# Shaping a nanobody against a Methanosarcina nucleotidyltransferase

The starting design is a 121-residue nanobody that rests its three CDR loops and part of its framework against a mostly helical face of a Methanosarcina nucleotidyltransferase.

Target: MILLDTIESCERFIEGMDFDEFVSDEKNTFVLRHPLKIIGEAVKHIPDEIRKEYISAPWRKISGTCDVMMIHAYFGVDLDVVWKTANERLPELKKDIEKILKEKNLY

Starting nanobody: QVQLVESGGGLVQAGDSLRLSCAASGLTISNYDLGWFRQAPGREREFVASIFASDGTTYGTDSVKGRFAISRDNAKNTMYLQMNSLKPEDTAVYYCAAARIEDDGYPLRYWGQGTQVTVSS

Here is the predicted structure of the unmutated complex.
Amino acid sequence: MILLDTIESCERFIEGMDFDEFVSDEKNTFVLRHPLKIIGEAVKHIPDEIRKEYISAPWRKISGTCDVMMIHAYFGVDLDVVWKTANERLPELKKDIEKILKEKNLY
Amino acid sequence: QVQLVESGGGLVQAGDSLRLSCAASGLTISNYDLGWFRQAPGREREFVASIFASDGTTYGTDSVKGRFAISRDNAKNTMYLQMNSLKPEDTAVYYCAAARIEDDGYPLRYWGQGTQVTVSS
């Protein structure tokens, strides 16, 4: 699944890194723009049936947040929020998606 | 020398429209991904709208969706932000920006100096 694979790529990229290391090289911030774009697009293509069944998940906000963070990363703006998205919010999203896949037997 | 110069800001009333311009020199805007950002006093600079060079895809932050539209005129080497139905919370300094990836994988980023937009209630 492209969504999970992309989240996992973000996790591997930042593994062992802290915020100070993240901002120390402009290339780090730019690398995250691409996976954030893919995640945002992938969330937009989750079937309406799934989004309606799991309405407690804020699907539109998730995709909008990824779009904003992709652009912030690309232009080097608000990097602490970009970092928090990659380090905290994406792993939480991953757990939610994994739960949905198990409940629907979509492994 | 690369230069981005914003213009079109000013003091307006809530509900009014403004059109911001970003005139570029020293770069060709069709080769760059372009964006508008804004910064209110005491706040971080935040994304408003962007347009990407490769396919012309546009993005806009939720708070301006349906009200603001980004565009470009490659022949004039100028980017625009059409701002309709302005609200006091839109008050900020507005910056244009241009970015692309260099061959070594590093970003090349340019920023304008900003234009003030003030929306009174």
């Amino acid at each position: 699944m492209i969504l999970l694979d992309t989240i996992e790529s973000c996790e591997r990229f930042i593994e062992g890194m802290d915020f100070d290391e993240f901002v120390s090289d402009e290339k780090n911030t730019f690398v995250l723009r691409h996976p954030l774009k893919i995640i945002g697009e992938a969330v937009k293509h989750i079937p309406d049936e799934i989004r309606k069944e799991y309405i407690s998940a804020p699907w539109r906000k998730i995709s909008g947040t990824c779009d904003v963070m992709m652009i912030h990363a690309y232009f080097g703006v608000d990097l602490d929020v970009v970092w928090k998205t990659a380090n905290e919010r994406l792993p939480e999203l991953k757990k939610d998606i994994e739960k949905i896949l198990k409940e629907k037997n979509l492994y | 020398q690369v230069q981005l110069v914003e213009s079109g800001g000013g003091l307006v009333q809530a509900g009014d429209s403004l059109r911001l311009s970003c005139a570029a020199s020293g770069l060709t805007i069709s080769n760059y991904d372009l964006g508008w950002f804004r910064q209110a006093p005491g706040r971080e600079r935040e994304f408003v709208a962007s347009i990407f060079a490769s396919d012309g895809t546009t993005y806009g932050t939720d708070s301006v969706k349906g009200r603001f539209a980004i565009s470009r005129d490659n022949a004039k080497n100028t980017m625009y932000l059409q701002m309709n139905s302005l609200k006091p919370e839109d008050t900020a300094v507005y910056y244009c920006a241009a970015a692309r990836i260099e061959d070594d994988g590093y970003p090349l980023r340019y920023w304008g100096q900003g234009t003030q937009v003030t929306v009174s209630s």

Residues are numbered sequentially along each chain, not by an antibody scheme. The binder's Phe37, Ala97, Ala99 and Trp111 surround target Phe75, while its Phe47, Phe52 and Tyr59 cover the target's stretch from Asp67 to Tyr74. CDR3 also extends to target Asp25, Glu26, Lys27 and Phe30.

All structures and binding effects here are computed estimates that only experiments could confirm. Each mutant is compared with the template, meaning the best design so far.

## CDR1 and the base of CDR3

What does D33I do to a CDR1 aspartate that hydrogen-bonds to and lies against target Tyr74? The mutant scores above the starting design and becomes the template. Ile33 gives up the hydrogen bond but touches both Tyr74 and Phe75, suggesting that this aromatic pair favors a nonpolar partner.

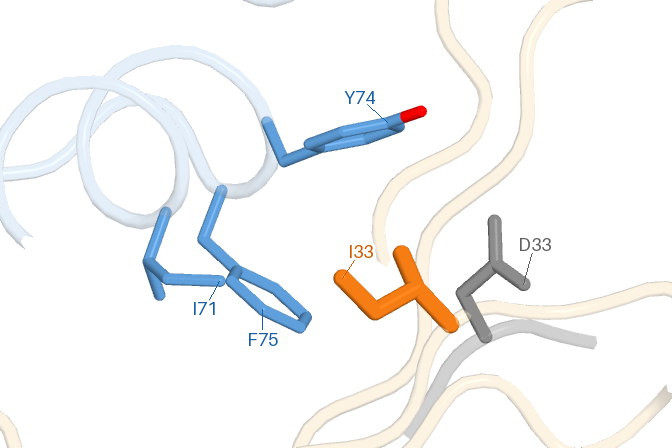
D33I beside target Ile71, Tyr74 and Phe75, with the old side chain gray, the new one orange and target residues blue. These views use one predicted model apiece and draw its polar contacts as dashes; the text follows the consensus of the predictions, so the two can differ.

Does R100E matter, given that the binder's Arg100 only grazes target Phe30? It scores level with the template, which stays. Glu100 is just as peripheral, probably explaining why the charge reversal is tolerated.

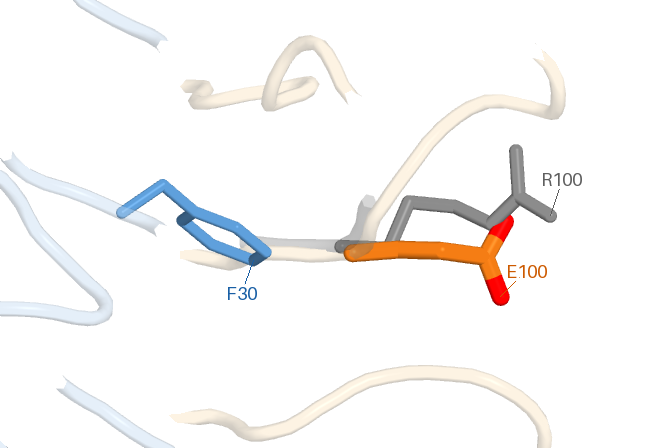
R100E near target Phe30.

How do A97W and A98L fare, where binder Ala97 rests on target Phe75 and Ala98 brushes it? Together they score far below the template, and no reliable pose emerges. One or both larger side chains may crowd the space Phe75 needs.

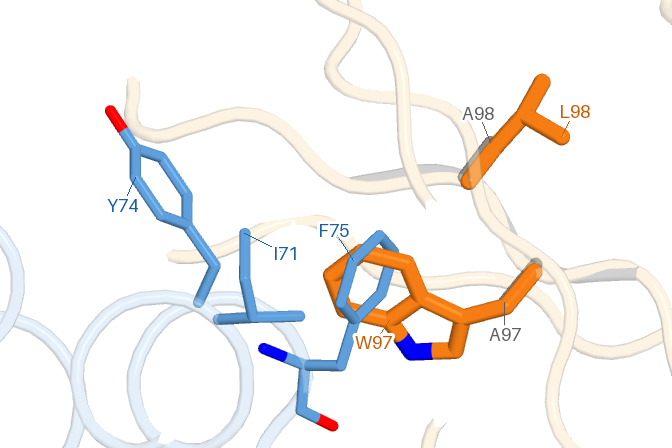
A97W and A98L laid onto the template's pose, with target Ile71, Tyr74 and Phe75.

What follows when I33N replaces the isoleucine touching target Tyr74 and Phe75? The mutant scores below the template. Asn33 hydrogen-bonds to Tyr74 but misses Phe75, as aspartate did, so covering both rings seems worth more than that bond.

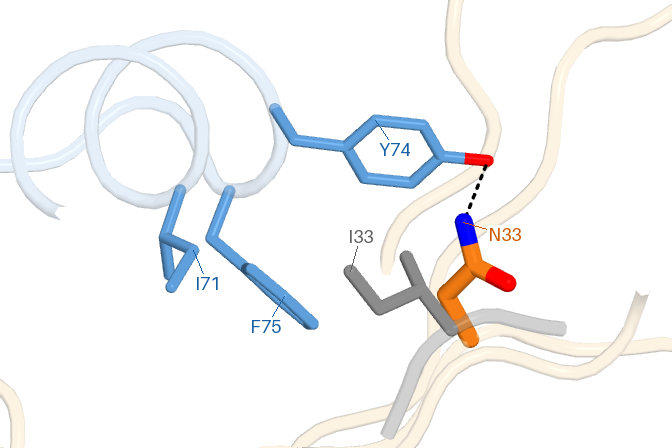
I33N with target Ile71, Tyr74 and Phe75.

## CDR2 and the surrounding loops

Consider F52L, I101L and G105D: what happens when the binder residues lying on target Tyr74, lying on Phe30 and skimming Lys27, respectively, all change? The trio scores below the template. Leu52 has no lasting contact, Leu101 only grazes Tyr74, and Asp105 stays marginal. Lost packing on the two rings is a plausible cause, though no single change can be blamed.

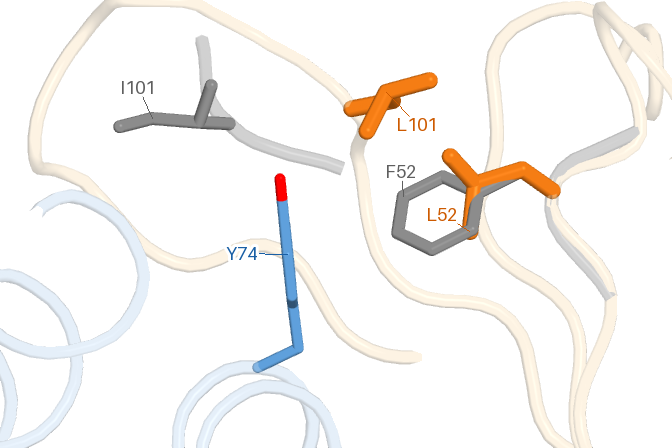
F52L and I101L near target Tyr74, with the old binder laid onto the new pose.

What about G105L alone, at a CDR3 glycine that hardly meets target Lys27? It scores about even and is not kept. Leu105 remains marginal. Binder Ile101 loses target Phe30 and Asp104 loses its backbone hydrogen bond to Lys27, while Ala99 gains Tyr74, with little net effect.

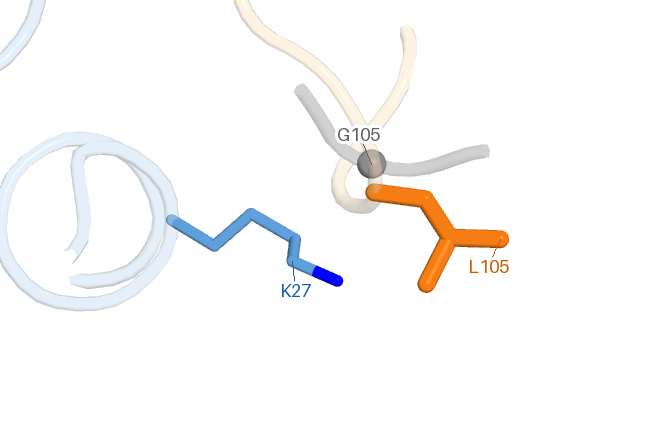
G105L near target Lys27.

How does the binder respond to L34W, G35L and S50T, where Leu34 and Gly35 skim target Phe75 and Ser50 sits against Ile71? This mutant scores far below the template, without a dependable pose. All three changes add bulk, which might obstruct the interface or disturb the nanobody's core.

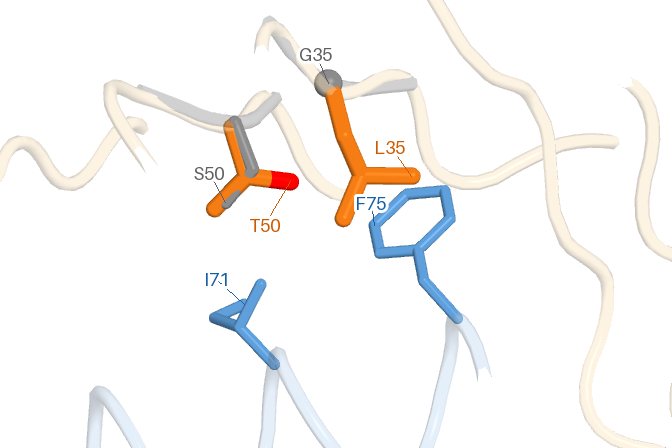
G35L and S50T laid onto the template's pose, with target Ile71 and Phe75.

And S50E alone, replacing that serine against target Ile71? It too scores far below the template, and its placement is uncertain. A long, charged side chain probably fits poorly beside this hydrophobic residue.

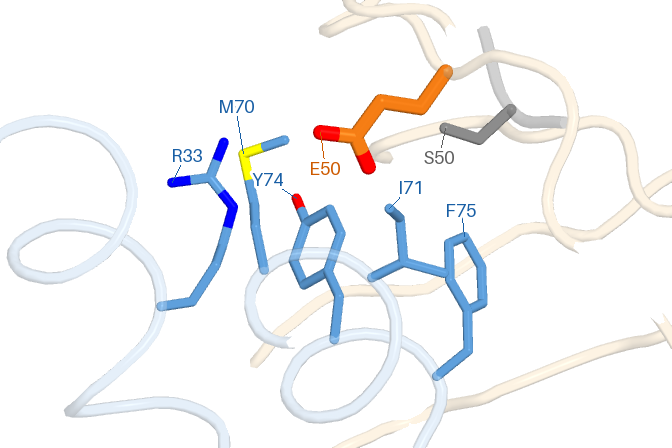
S50E with target Met70, Ile71, Tyr74 and Phe75.

## CDR3 and the aromatic patch

Binder Ala99 and Arg109 both touch target Phe75, and Arg109 hydrogen-bonds to the backbone of Ala73 and Tyr74, so what do A99W and R109M do? The pair scores far below the template, and the nanobody docks differently. Trp99 still meets Phe75, but Met109 lies on Asp67 and Ile71. Methionine cannot replace arginine's hydrogen bonds, and tryptophan's bulk may contribute to the shift.

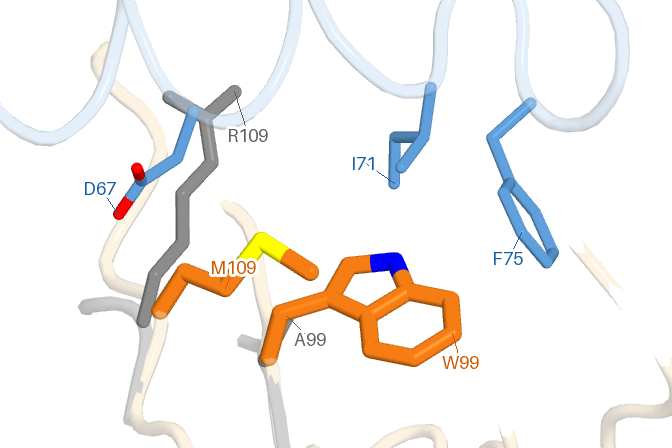
A99W and R109M with target Asp67, Ile71 and Phe75, the old binder laid onto the new pose.

What comes of R100M, G105E and R109Y, which alter light contacts with target Phe30 and Lys27 along with the backbone-binding arginine? The result scores far below the template, with no trustworthy pose. Since positions 100 and 105 tolerated other changes, losing Arg109 is the likeliest cause, although it is not isolated.

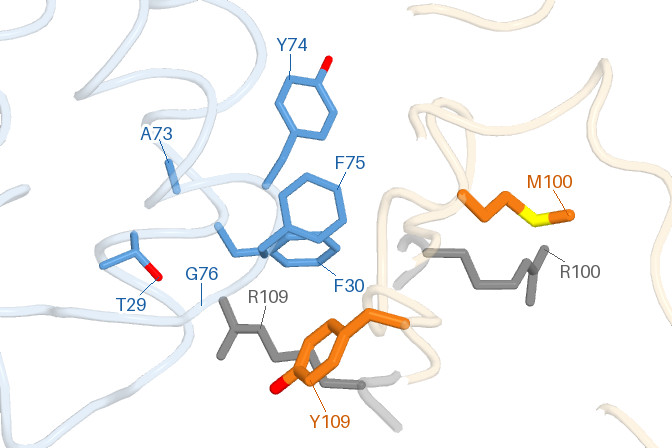
R100M and R109Y with target Phe30, Ala73, Tyr74 and Phe75.

Where do A97S and Y106L land, with binder Ala97 on target Phe75 and Tyr106 on Lys27? They score below the template. Both new residues keep those partners, and binder Ile101 gains target Arg33, so the contacts do not explain the drop.

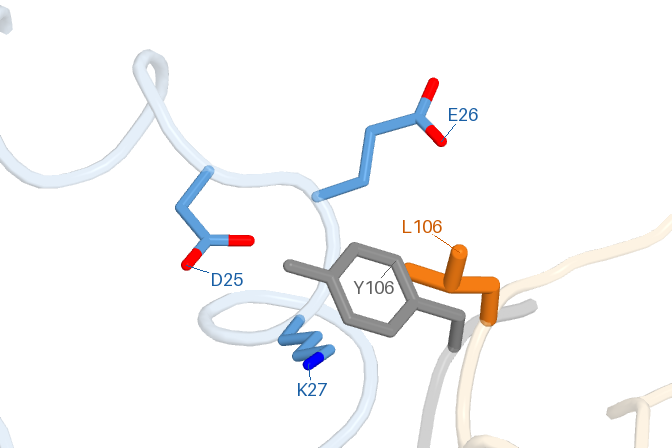
Y106L with target Asp25, Glu26 and Lys27.

What if I33S replaces the isoleucine on target Tyr74 and Phe75 while G105Y replaces the glycine near Lys27? The mutant scores far below the template. Ser33 hydrogen-bonds to Tyr74 but misses Phe75, Tyr105 stays peripheral, and binder Phe47 and Ser50 lose target Val68 and Ile71, respectively. This fits a nonpolar preference at 33, though Tyr105 may share responsibility.

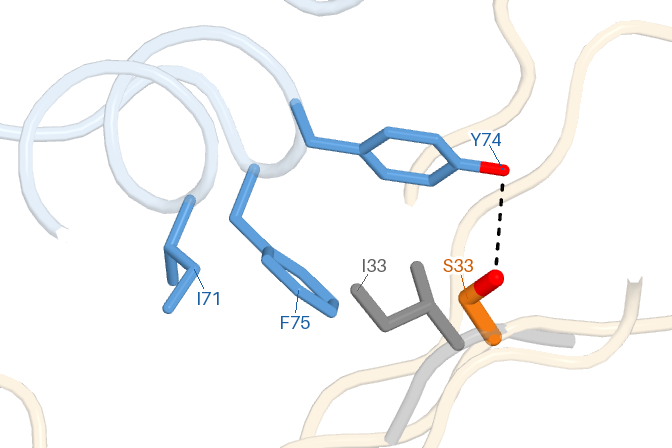
I33S with target Ile71, Tyr74 and Phe75.

## The center and rim of the interface

What is the effect of F52Q on the CDR2 phenylalanine lying against target Tyr74? It scores below the template. Like leucine, Gln52 holds no steady contact, suggesting that a broad ring is needed to reach Tyr74.

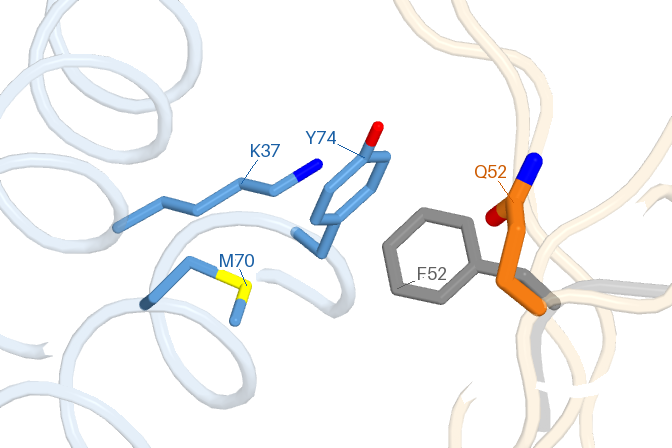
F52Q with target Lys37, Met70 and Tyr74.

How do G35D and S50A fare at the small binder residues beside target Phe75 and Ile71? They score far below the template, and the complex cannot be modelled with confidence. Asp35 may force bulk and charge into a tight nonpolar space, but losing the Ser50 hydroxyl could also matter.

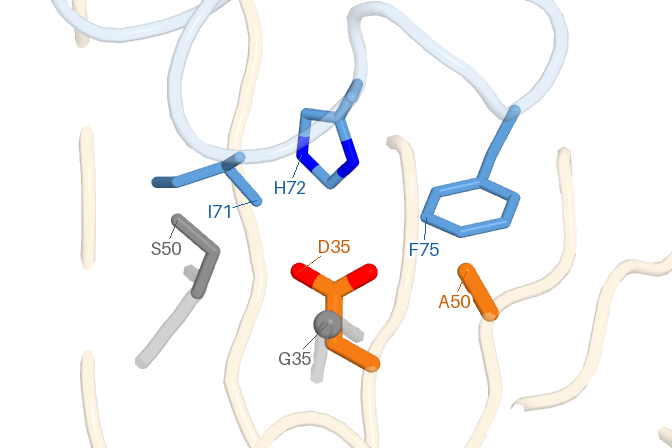
G35D and S50A with target Ile71, His72 and Phe75.

What happens with A99S and Y106T, where binder Ala99 touches target Phe75 and Tyr106 touches Lys27? This mutant scores above the template and replaces it. Ser99 lies against Tyr74 and Phe75 and hydrogen-bonds to the Tyr74 backbone, while Thr106 barely reaches Lys27. Binder Ile101 and Arg109 also gain target Arg33 and Phe30, respectively. A small hydroxyl finding a backbone partner could explain the gain, though the changes are not separated.

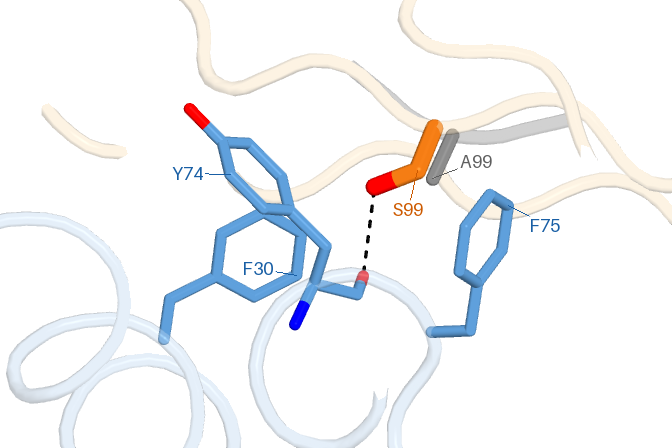
A99S with target Phe30, Tyr74 and Phe75.

What do L34Y and G35K do to the CDR1 pair at the edge of target Phe75? They score far below the new template. The pose shifts, with Tyr34 out of steady contact and Lys35 forming salt bridges to target Asp78 and Asp80. Those bridges apparently cannot make up for the original fit.

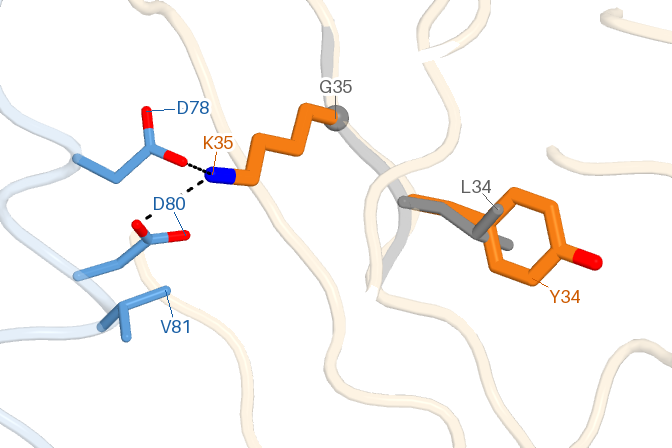
L34Y and G35K with target Asp78, Asp80 and Val81, the old binder laid onto the new pose.

How about F52W, Y59K and T106I, given that binder Phe52 covers target Met70 and Tyr74, Tyr59 covers Asp67, Met70 and Ile71, and Thr106 skims Lys27? The combination scores far below the template. Trp52 keeps its partners and Ile106 settles against Lys27. Lys59 forms a salt bridge with Asp67 but loses Met70 and approaches target Lys44, so repulsion and reduced packing may outweigh the bridge.

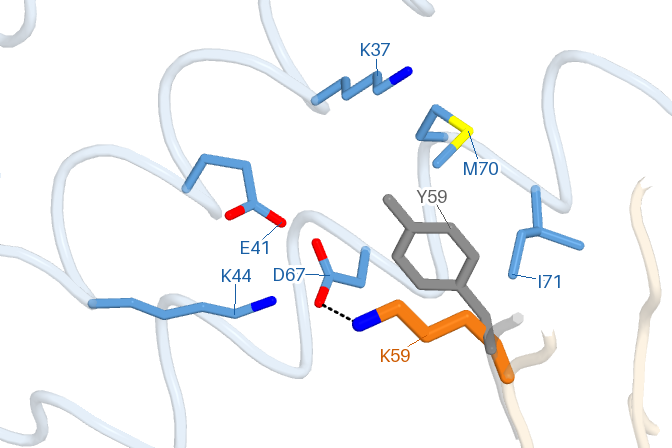
Y59K with target Lys44, Asp67, Met70 and Ile71.

What results from S54G, I101E and T106Y, where binder Ser54 has no stable contact, Ile101 lies on target Phe30 and Arg33, and Thr106 skims Lys27? The mutant scores above the template and takes its place. Gly54 stays out of contact, while Glu101 keeps Phe30 and forms a salt bridge with Arg33. The restored Tyr106 hydrogen-bonds to Asp25 and lies against Lys27, and binder Tyr59 gains a hydrogen bond to target Glu41. Better polar pairing at the rim probably helps, but the credit cannot be divided.

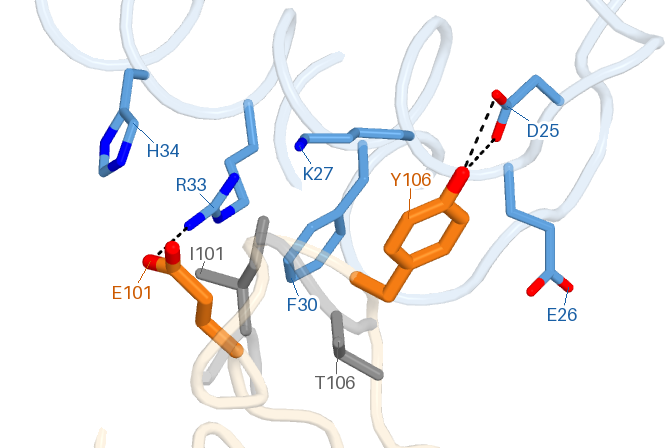
I101E and T106Y with target Asp25, Lys27, Phe30 and Arg33.

## What the target wants

The best design carries D33I, S54G, A99S and I101E. It scores far above the start, and its predicted interface is confident.

Final nanobody: QVQLVESGGGLVQAGDSLRLSCAASGLTISNYILGWFRQAPGREREFVASIFAGDGTTYGTDSVKGRFAISRDNAKNTMYLQMNSLKPEDTAVYYCAASREEDDGYPLRYWGQGTQVTVSS

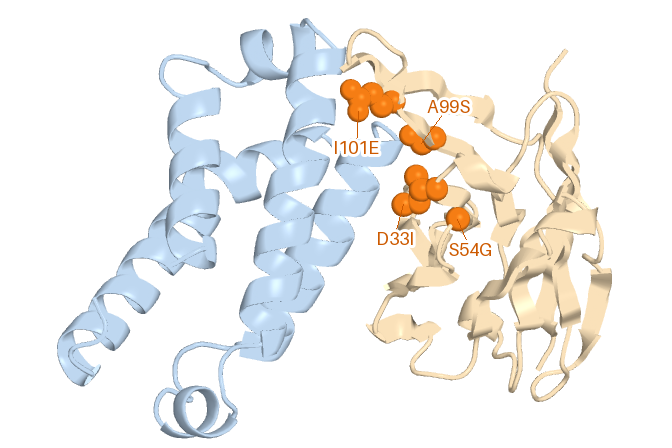
The final complex, with the target pale blue, the binder pale orange and side chains that differ from the start as orange spheres.

The predictions favor a snug enclosure for target Tyr74 and Phe75: a nonpolar isoleucine at binder position 33, phenylalanine at 52, small residues at 35, 97 and 99, and Arg109 to hydrogen-bond with the target's backbone. Serine at 99 can add another such bond. Binder Phe37, Phe47 and Trp111, never varied, cover the neighboring hydrophobic surface.

At the rim, the favored design pairs Glu101 with target Arg33, Tyr106 with Asp25 and Lys27, and Tyr59 with Glu41, Asp67 and Met70. Binder positions 100 and 105 gain nothing from the single changes tried.

The predictions argue against polar residues at 33, nonaromatic ones at 52 and glutamate at 50. Less certainly, because the changes came in groups, they also disfavor bulk or charge at 34 and 35, bulk at 97 to 99, lysine at 59 and replacing Arg109.